Client: This site on the transcriptional regulator WhiB sets exposed hydrophobic side chains among acidic and basic ones, beside a loop with accessible backbone. How does an antibody Fv cover the greasy part while accommodating both charges?

Target: MLDSWRARAACQNVDPDLFFPVGTGAPALIQADEAKEICRGCPVREECLRWAMDDSRQVTGVWGGLREDERRALKRRDRRRADRAN

Starting design: VH: QVQLVQSGAEVKKPGASVKVSCKGSGYTFSDSYMHWVRQAPGQRLEWIGEIYPDDRTTYYNQKFKGRVTLTVDISASTAYMELSSLRSEDTAVYYCARLNTGIEFSYFFDVWGQGTLVTVSS VL: DVVMTQSPLSLPVTPGEPASISCRSSQSVTFSGGNSYLNWYLQKPGQSPQLLIYGASNRASGVPDRFSGSGSGTDFTLKISRVEAEDVGVYYCMQTLQHPYTFGQGTKVEIK

Co-folded model of the target and the binder:
């Protein structure tokens, strides 16, 4: 069953390939920045990010305004914060 | 403390090759793009190319037309720049620099090596 | 290639006076969202370049507030509100929007 937030996503009217930069290197960073600008105006950006941050989903590309490497860094930061609280 | 430490000065004859090393410390070497930039005497800074150590993807300034090769040794946290078929106009200080990608919509060199003087003379 | 043109190339200043350096690009280095991929570096005598400004207007950590950057599109300015002796060196603008990354010619700031 598709999540209801997808129907309201700003990226629905944009070429989906934009959100999946091909290759690595500085040119892929600029393409990801273009995708992030679309996410910046998205009414469901937080829901999209939460969906992509679920560990049961190993997604690539730009989701909820973050690159894959940025999402990995955020997960590491959250684990460190949780470890200190214990 | 993040540091980039380069190999020492080199004197070469025209037609030879040079390989400059750049050792990174204080950060996860494979997570950051490494760039190379040179500065001939009295001239502006000139971008040579980049390498992403994790997958070794490279991009080169076409000005060098296949004379430059960028490589890495991740286990040694070291990047290398090799420039072949040296000419007198290749005399310059060669820098490695780390690209910061942690701030959205802004990419910049936040850490530079100390520079390596390569002198090409007959 | 994006050509970066600085002016002036030589800037003798009296300590305590303001200084202004222009950087113009041959095509826009501002992305559709208004973000400028334009940086400023200072190379002090005998040293490697060091970052002053990123994203046209953001000061790097530890950079005094007498330094400010502005501009968008193709026209950018670095200002020093009150030049100090430690500010001497060569100032470079650089764009990181597209390969090859390119630098301006440099502006040599020196005390007269």
């Amino acid at each position: 069953m598709l999540d209801s937030w997808r129907a309201r996503a700003a990226c629905q009217n944009v070429d989906p390939d934009l959100f999946f930069p091909v290759g690595t290197g500085a040119p892929a960073l600029i393409q990801a920045d273009e995708a992030k600008e679309i996410c910046r105006g998205c009414p469901v950006r937080e829901e999209c990010l939460r969906w992509a941050m679920d560990d049961s989903r190993q997604v690539t590309g730009v989701w909820g305004g973050l690159r894959e490497d940025e999402r990995r860094a955020l997960k590491r930061r959250d684990r460190r914060r949780a470890d200190r609280a214990n | 403390q993040v540091q980039l430490v380069q190999s020492g000065a080199e004197v070469k004859k025209p037609g030879a090759s040079v390989k400059v090393s750049c050792k990174g410390s204080g950060y996860t070497f494979s997570d950051s793009y490494m760039h190379w930039v040179r500065q001939a005497p009295g001239q502006r800074l000139e971008w040579i190319g980049e390498i992403y150590p994790d997958d070794r993807t490279t991009y080169y300034n076409q000005k060098f037309k296949g004379r430059v090769t960028l490589t890495v040794d991740i286990s040694a946290s070291t990047a290398y720049m090799e420039l072949s078929s040296l000419r007198s106009e290749d005399t310059a200080v060669y820098y490695c620099a780390r690209l910061n990608t942690g701030i959205e919509f802004s990419y910049f060199f936040d850490v530079w090596g100390q520079g390596t003087l390569v002198t090409v003379s007959s | 290639d994006v050509v970066m043109t600085q002016s002036p190339l030589s800037l003798p200043v009296t300590p305590g006076e303001p200084a202004s350096i222009s950087c113009r690009s041959s095509q826009s280095v501002t992305f559709s969202g208004g973000n400028s991929y334009l940086n400023w570096y200072l190379q002090k005598p005998g040293q490697s370049p060091q970052l002053l400004i990123y994203g046209a207007s953001n000061r790097a950590s530890g950079v005094p507030d007498r330094f400010s950057g502005s501009g968008s599109g193709t026209d950018f300015t670095l200002k020093i509100s009150r030049v100090e002796a430690e500010d001497v060196g060569v100032y470079y603008c650089m764009q990181t929007l597209q390969h090859p990354y390119t630098f301006g010619q440099g502006t040599k700031v020196e005390i007269k």

Consultant: We can examine that mutation by mutation. All structures and outcomes here are computed predictions, untested by experiment. Numbering is sequential along each chain; antibody residues carry VH or VL, and unprefixed residues are the target's.

Client: VH Y52 rests against the target's loop residue T24. What does VH Y52->F do?

Consultant: The modelled interface is essentially unchanged, so the starting design stays. Phenylalanine still meets T24, suggesting the hydroxyl adds little in this setting.

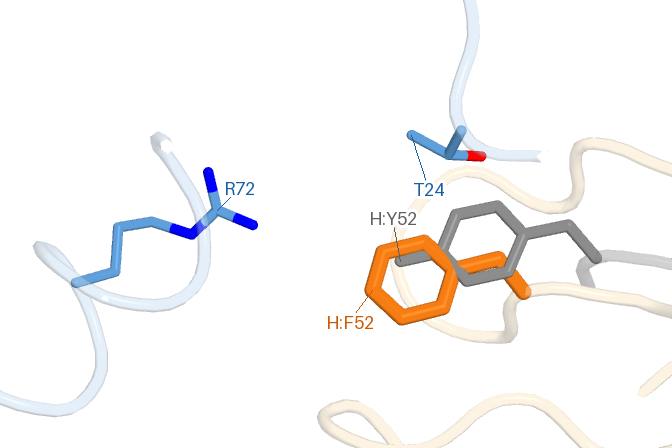
VH Y52->F near T24 and R72, with the old side chain gray, the new one orange and target residues blue. Here and below, any dashes link polar atoms that lie close in one sampled model; the description keeps to bonds found in a majority of the models.

Client: And VL N35->Y/L97->E? The asparagine grazes E37 and R40, while the leucine lies against I30.

Consultant: The modelled interface deteriorates sharply, and no reliable pose emerges. A charge beside hydrophobic I30 is a plausible cause, but either mutation could be responsible.

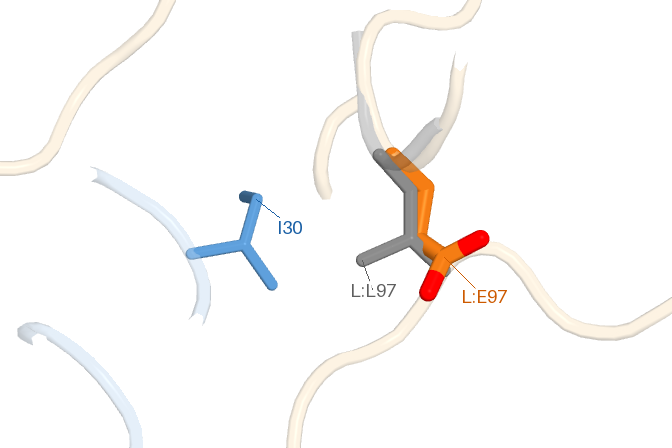
VL L97->E beside I30, with the variant laid onto the earlier pose.

Client: VL Y37, in CDR-L1, contacts I30 and hydrogen-bonds to D33. How does VL Y37->D fare?

Consultant: It brings a large deterioration, leaving the antibody's placement uncertain. Aspartate probably covers I30 poorly and repels D33.

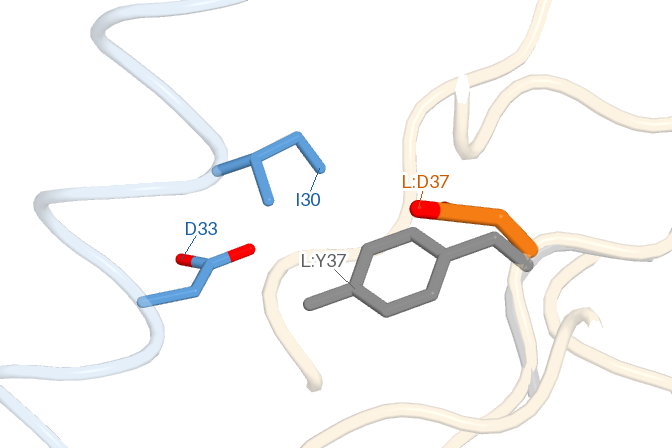
VL Y37->D near I30 and D33, with the variant laid onto the earlier pose.

Client: What about VH S30->I/VL F31->K? The serine has no stable contact, and the phenylalanine leans on E34.

Consultant: The modelled interface improves, making this the best design so far. VH I30 meets R76, while VL K31 touches I30 and forms a salt bridge with E34. Elsewhere, VH contacts form with D69, R72 and A73, and some with T24 to A26 disappear. Lysine seems a natural partner for glutamate, though the two mutations share the credit.

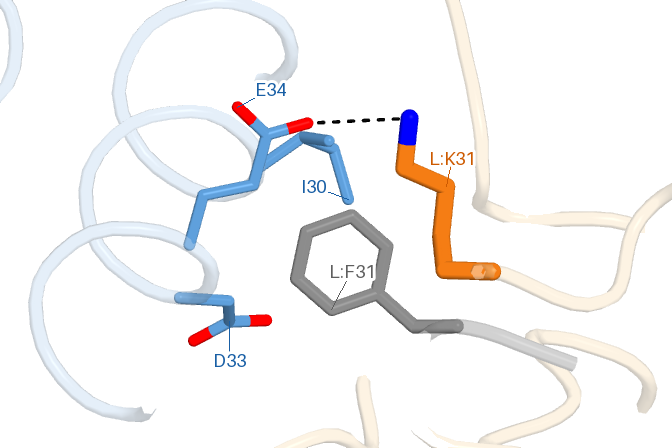
VL F31->K with I30, D33 and E34.

Client: In that design, VH T57 in CDR-H2 only brushes T24. What follows from VH T57->A?

Consultant: No appreciable change, so threonine stays. Alanine brushes T24 too, and although VH Y33 loses its T24 contact, this position appears peripheral.

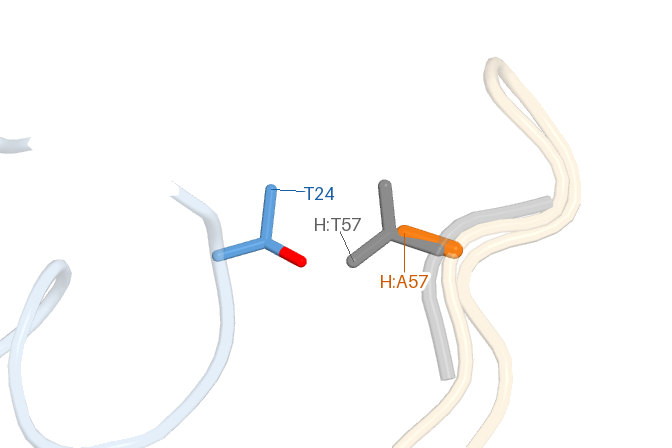
VH T57->A beside T24.

Client: VH Y52 now sits against D69. Does VH Y52->S matter?

Consultant: The modelled interface holds level, and the mutation is not kept. Serine leaves D69 and just reaches T24, so the tyrosine apparently offers little net benefit.

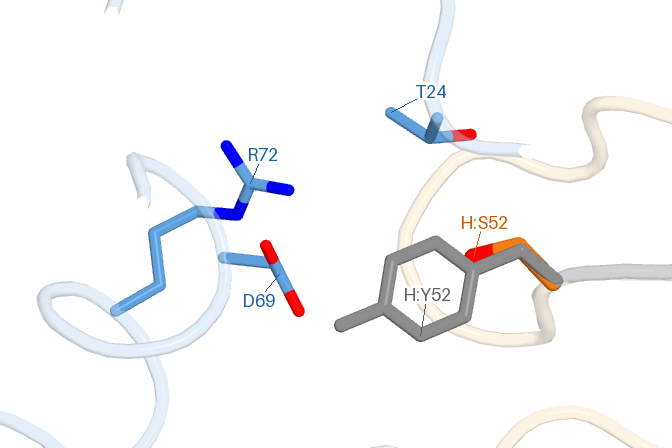
VH Y52->S with T24, D69 and R72.

Client: With that tyrosine still against D69, what about VH Y52->F in this background?

Consultant: Here the modelled interface improves, and the variant becomes the best design so far. Phenylalanine contacts both T24 and D69, and VH Y33 gains a hydrogen bond to the G25 backbone. The same mutation is neutral in the starting design, so the shifted contacts may suit a ring without a hydroxyl.

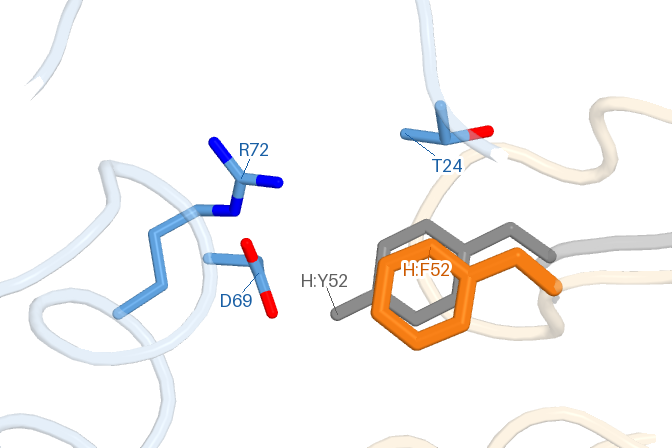
VH Y52->F with T24, D69 and R72.

Client: Nearby, VH D54 forms salt bridges with R72 and R76. What happens with VH D54->P?

Consultant: The modelled interface deteriorates greatly. Proline makes no lasting contact, and CDR-H1 loses contacts with A73, R76 and R80. Removing the charge facing these arginines probably hurts, and proline may also distort the loop.

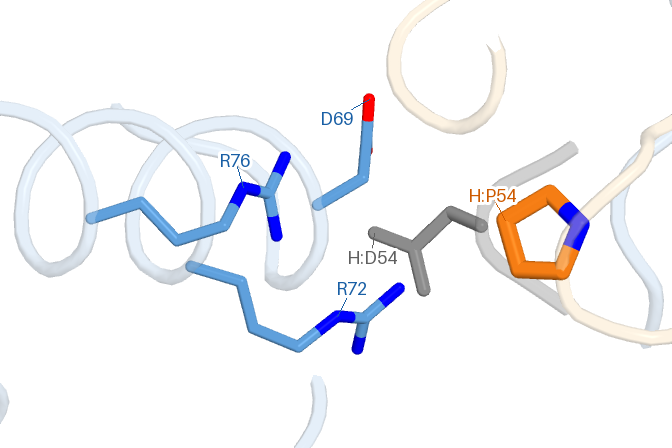
VH D54->P with D69, R72 and R76.

Client: VH Y33, in CDR-H1, touches T24 and L29 besides bonding to the G25 backbone. And VH Y33->G?

Consultant: That gives a poorer modelled interface. Glycine holds no contact, and VH Y59 also lets go of T24. The tyrosine likely helps seat the target's loop.

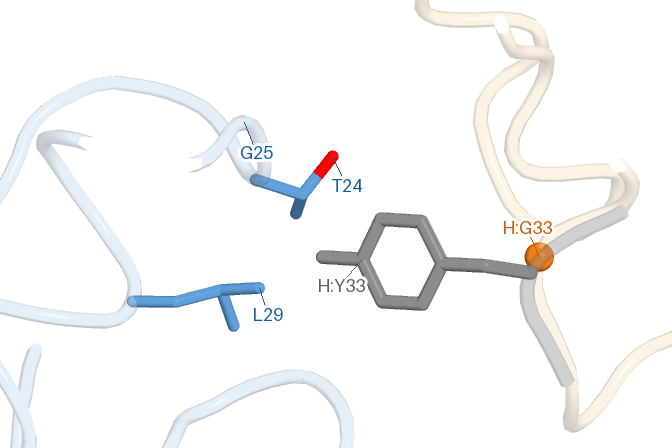
VH Y33->G with T24, G25 and L29.

Client: Consider VH F52->R/VL L97->F, replacing the ring against T24 and D69 and the leucine against I30.

Consultant: The modelled interface deteriorates. Both new side chains merely skim the target, and VH Y33 trades its G25 hydrogen bond for one to D69. A new salt bridge from VH D55 to R72 apparently cannot offset looser packing, though neither mutation is isolated.

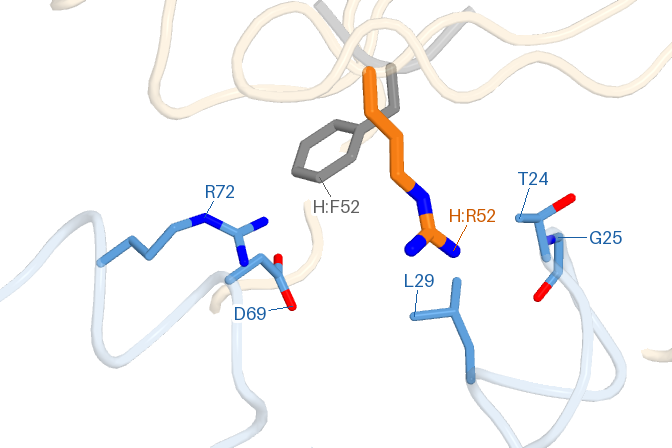
VH F52->R with T24, G25, L29, D69 and R72.

Client: What about changing only that leucine against I30, with VL L97->M?

Consultant: Deterioration follows here too. Methionine only grazes A26 and I30, and VH contacts with G25, K36 and R80 drop away. Hydrophobicity alone seems insufficient; leucine's branched shape may matter.

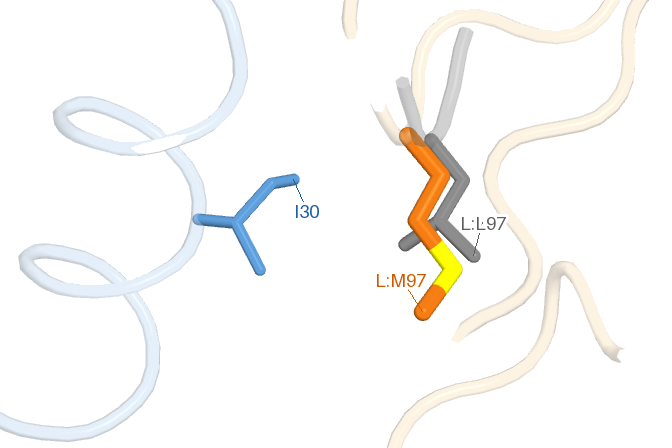
VL L97->M beside I30.

Client: VH I30 contacts R76, and VL K31 touches I30 and pairs with E34. How does VH I30->T/VL K31->F compare?

Consultant: The modelled interface deteriorates markedly. Threonine has no steady partner, phenylalanine touches I30 and E34 without a salt bridge, and VH D54 loses its bridge to R76. This supports the value of the replaced pair without separating their contributions.

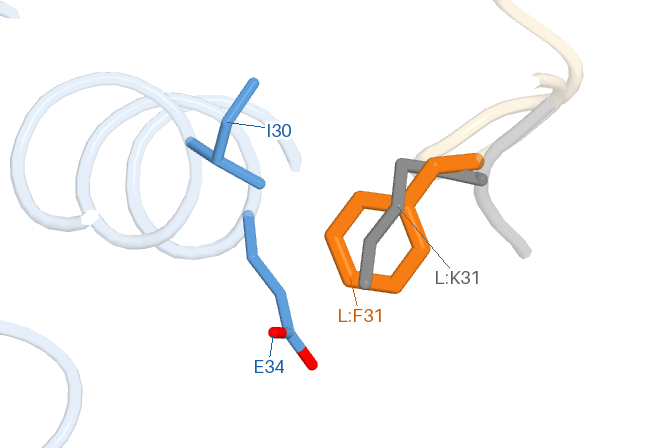
VL K31->F with I30 and E34.

Client: VL Y37 still meets I30 and bonds to D33. What does a positive charge do, as in VL Y37->K?

Consultant: The modelled interface deteriorates. The antibody adopts a different pose, where lysine finds no stable contact. Since both charges fare poorly, the position probably needs tyrosine's combination of ring and neutral hydroxyl.

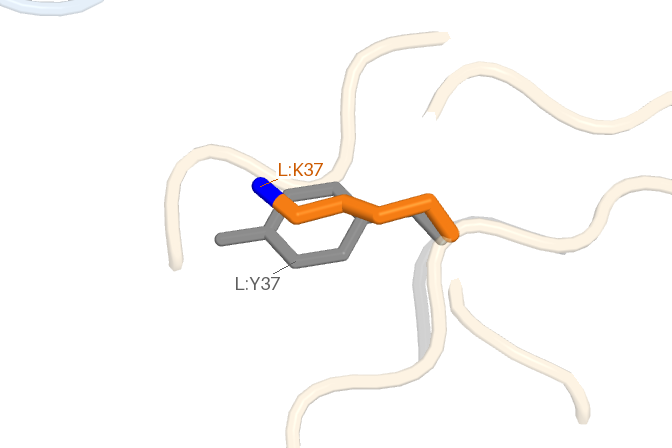
VL Y37->K, with the old binder laid onto the new pose and no target residue close enough to draw.

Client: In CDR-H3, VH Y107 covers L29, I30 and D33, hydrogen-bonding to D33 and the L29 backbone. What of VH Y107->K?

Consultant: The deterioration is severe, with no dependable pose. Lysine could in principle pair with D33, but presumably cannot replace a broad ring over the hydrophobic patch.

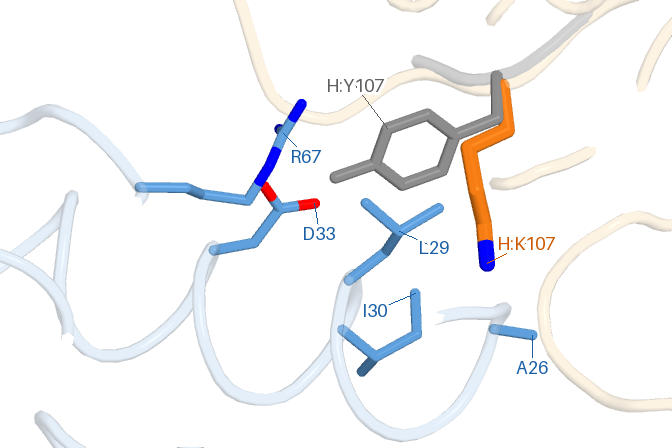
VH Y107->K with A26, L29, I30, D33 and R67, the variant laid onto the earlier pose.

Client: And VH Y33->N/VL N35->S? The tyrosine engages T24, G25 and L29, while the asparagine now hydrogen-bonds to E37.

Consultant: With this pair, the modelled interface deteriorates. VH N33 scarcely reaches T24, VL S35 has no regular contact, and VH Y59 loses T24. The resemblance to VH Y33->G suggests the missing ring matters, though losing the E37 bond may contribute.

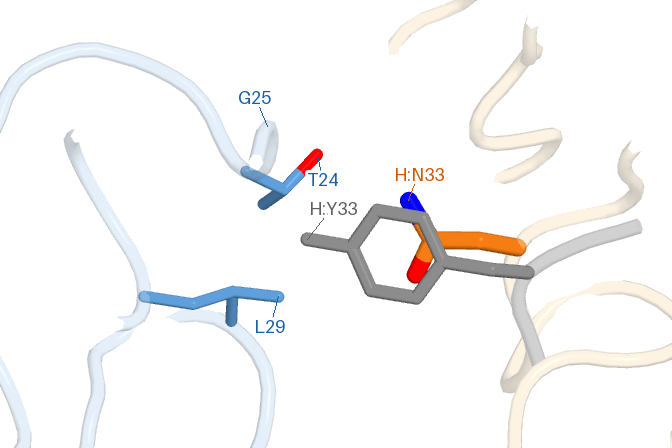
VH Y33->N with T24, G25 and L29.

Client: Back at the CDR-L3 leucine against I30, what does VL L97->Y give?

Consultant: A deterioration of the modelled interface. Tyrosine hardly meets I30, and VH contacts with T24, G25 and K36 are lost. A larger side chain seems to fit less well than leucine.

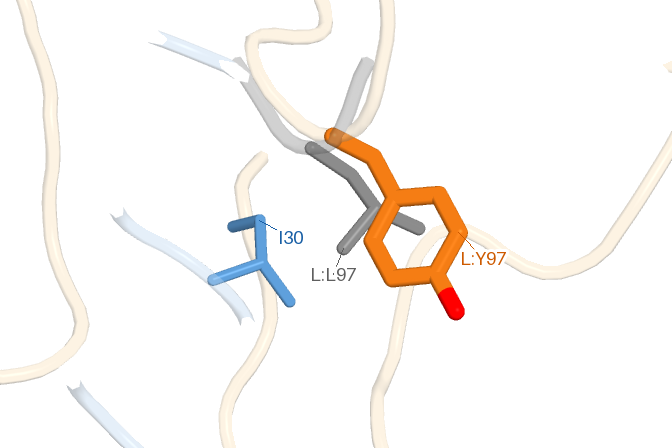
VL L97->Y beside I30.

Client: VH Y59, in CDR-H2, lies over T24 and G25 and bonds to the T24 backbone. How about VH Y59->N?

Consultant: The modelled interface stays much the same, so the best design so far stands. Asparagine hydrogen-bonds to T24 while neighbouring contacts rearrange, suggesting this ring is dispensable.

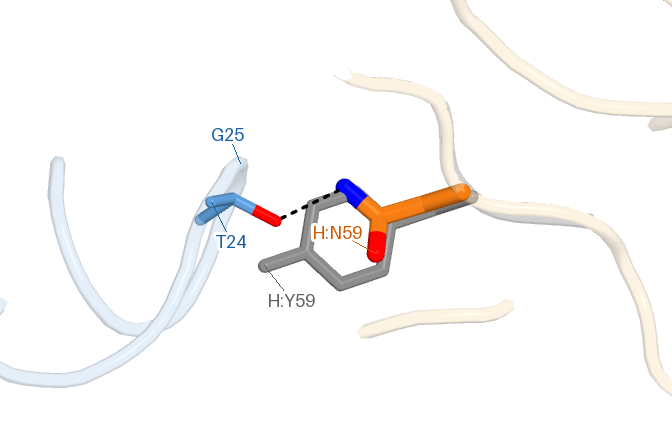
VH Y59->N with T24 and G25.

Client: And VH Y59->G/VL T96->V? That replaces the same tyrosine on T24 and G25, plus a CDR-L3 threonine grazing I30.

Consultant: The modelled interface improves, and both mutations are kept. Glycine only brushes T24, and valine lightly touches A26 and I30. However, VH E50 now packs against and hydrogen-bonds to T24, and VH Y33 packs against G25, while contacts with A73 and R80, and that of VH F52 with T24, go. Removing the ring may let the loop settle against its neighbours, but valine's share is unknown.

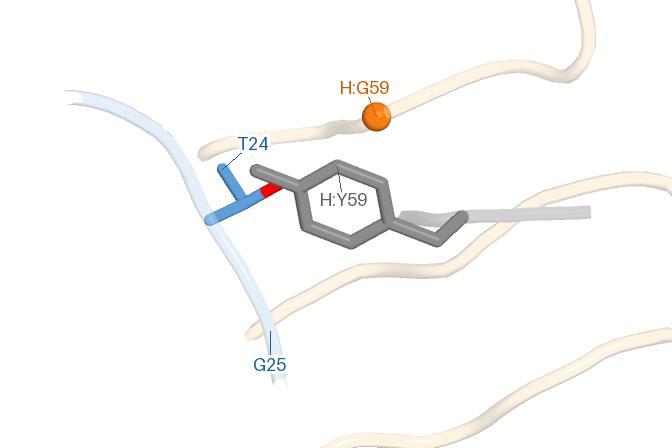
VH Y59->G with T24 and G25.

Client: Which design comes out best overall?

Consultant: That one, carrying VH S30->I/Y52->F/Y59->G and VL F31->K/T96->V. Its interface is confidently predicted and greatly improved over the start.

Its sequence: VH: QVQLVQSGAEVKKPGASVKVSCKGSGYTFIDSYMHWVRQAPGQRLEWIGEIFPDDRTTGYNQKFKGRVTLTVDISASTAYMELSSLRSEDTAVYYCARLNTGIEFSYFFDVWGQGTLVTVSS VL: DVVMTQSPLSLPVTPGEPASISCRSSQSVTKSGGNSYLNWYLQKPGQSPQLLIYGASNRASGVPDRFSGSGSGTDFTLKISRVEAEDVGVYYCMQVLQHPYTFGQGTKVEIK

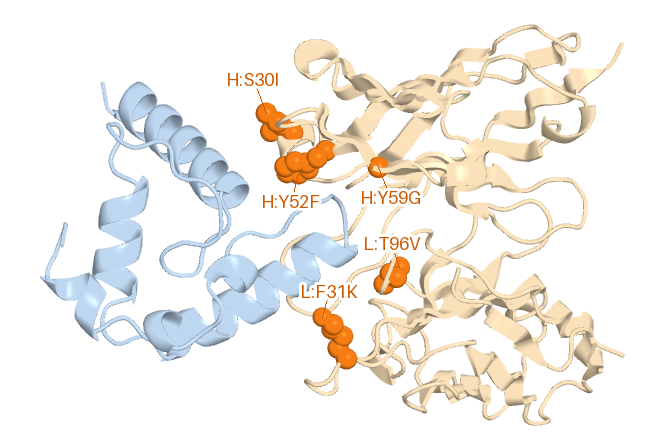
The whole final complex, with the target pale blue, the binder pale orange and side chains that differ from the start as orange spheres.

Client: So what does this target want from a binder?

Consultant: The predictions favor a well-fitted hydrophobic centre flanked by complementary charges. Around L29 and I30, they prefer tyrosines at VH 33, VH 107 and VL 37, whose rings give cover while their hydroxyls can reach polar groups such as the G25 backbone or D33. Leucine beats every alternative tried at VL 97, although its I30 contact is not prominent in the final model.

At the edges, they favor acidic VH D54 facing R72 and R76, and basic VL K31 facing E34, together with VH I30 against R76. Phenylalanine suits VH 52 once that lysine and isoleucine are present. VH 57 and VH 59 tolerate small side chains, with glycine at the latter favored alongside VL V96. VH E104 pairs with K36 and R40 despite nearby acids, and VH F105 covers D33, E34 and E37, but no variant probes either.

The changes to avoid, by these predictions, are putting charges in place of the central rings, shrinking VH Y33, reshaping VL L97, and giving up the salt bridges at either edge.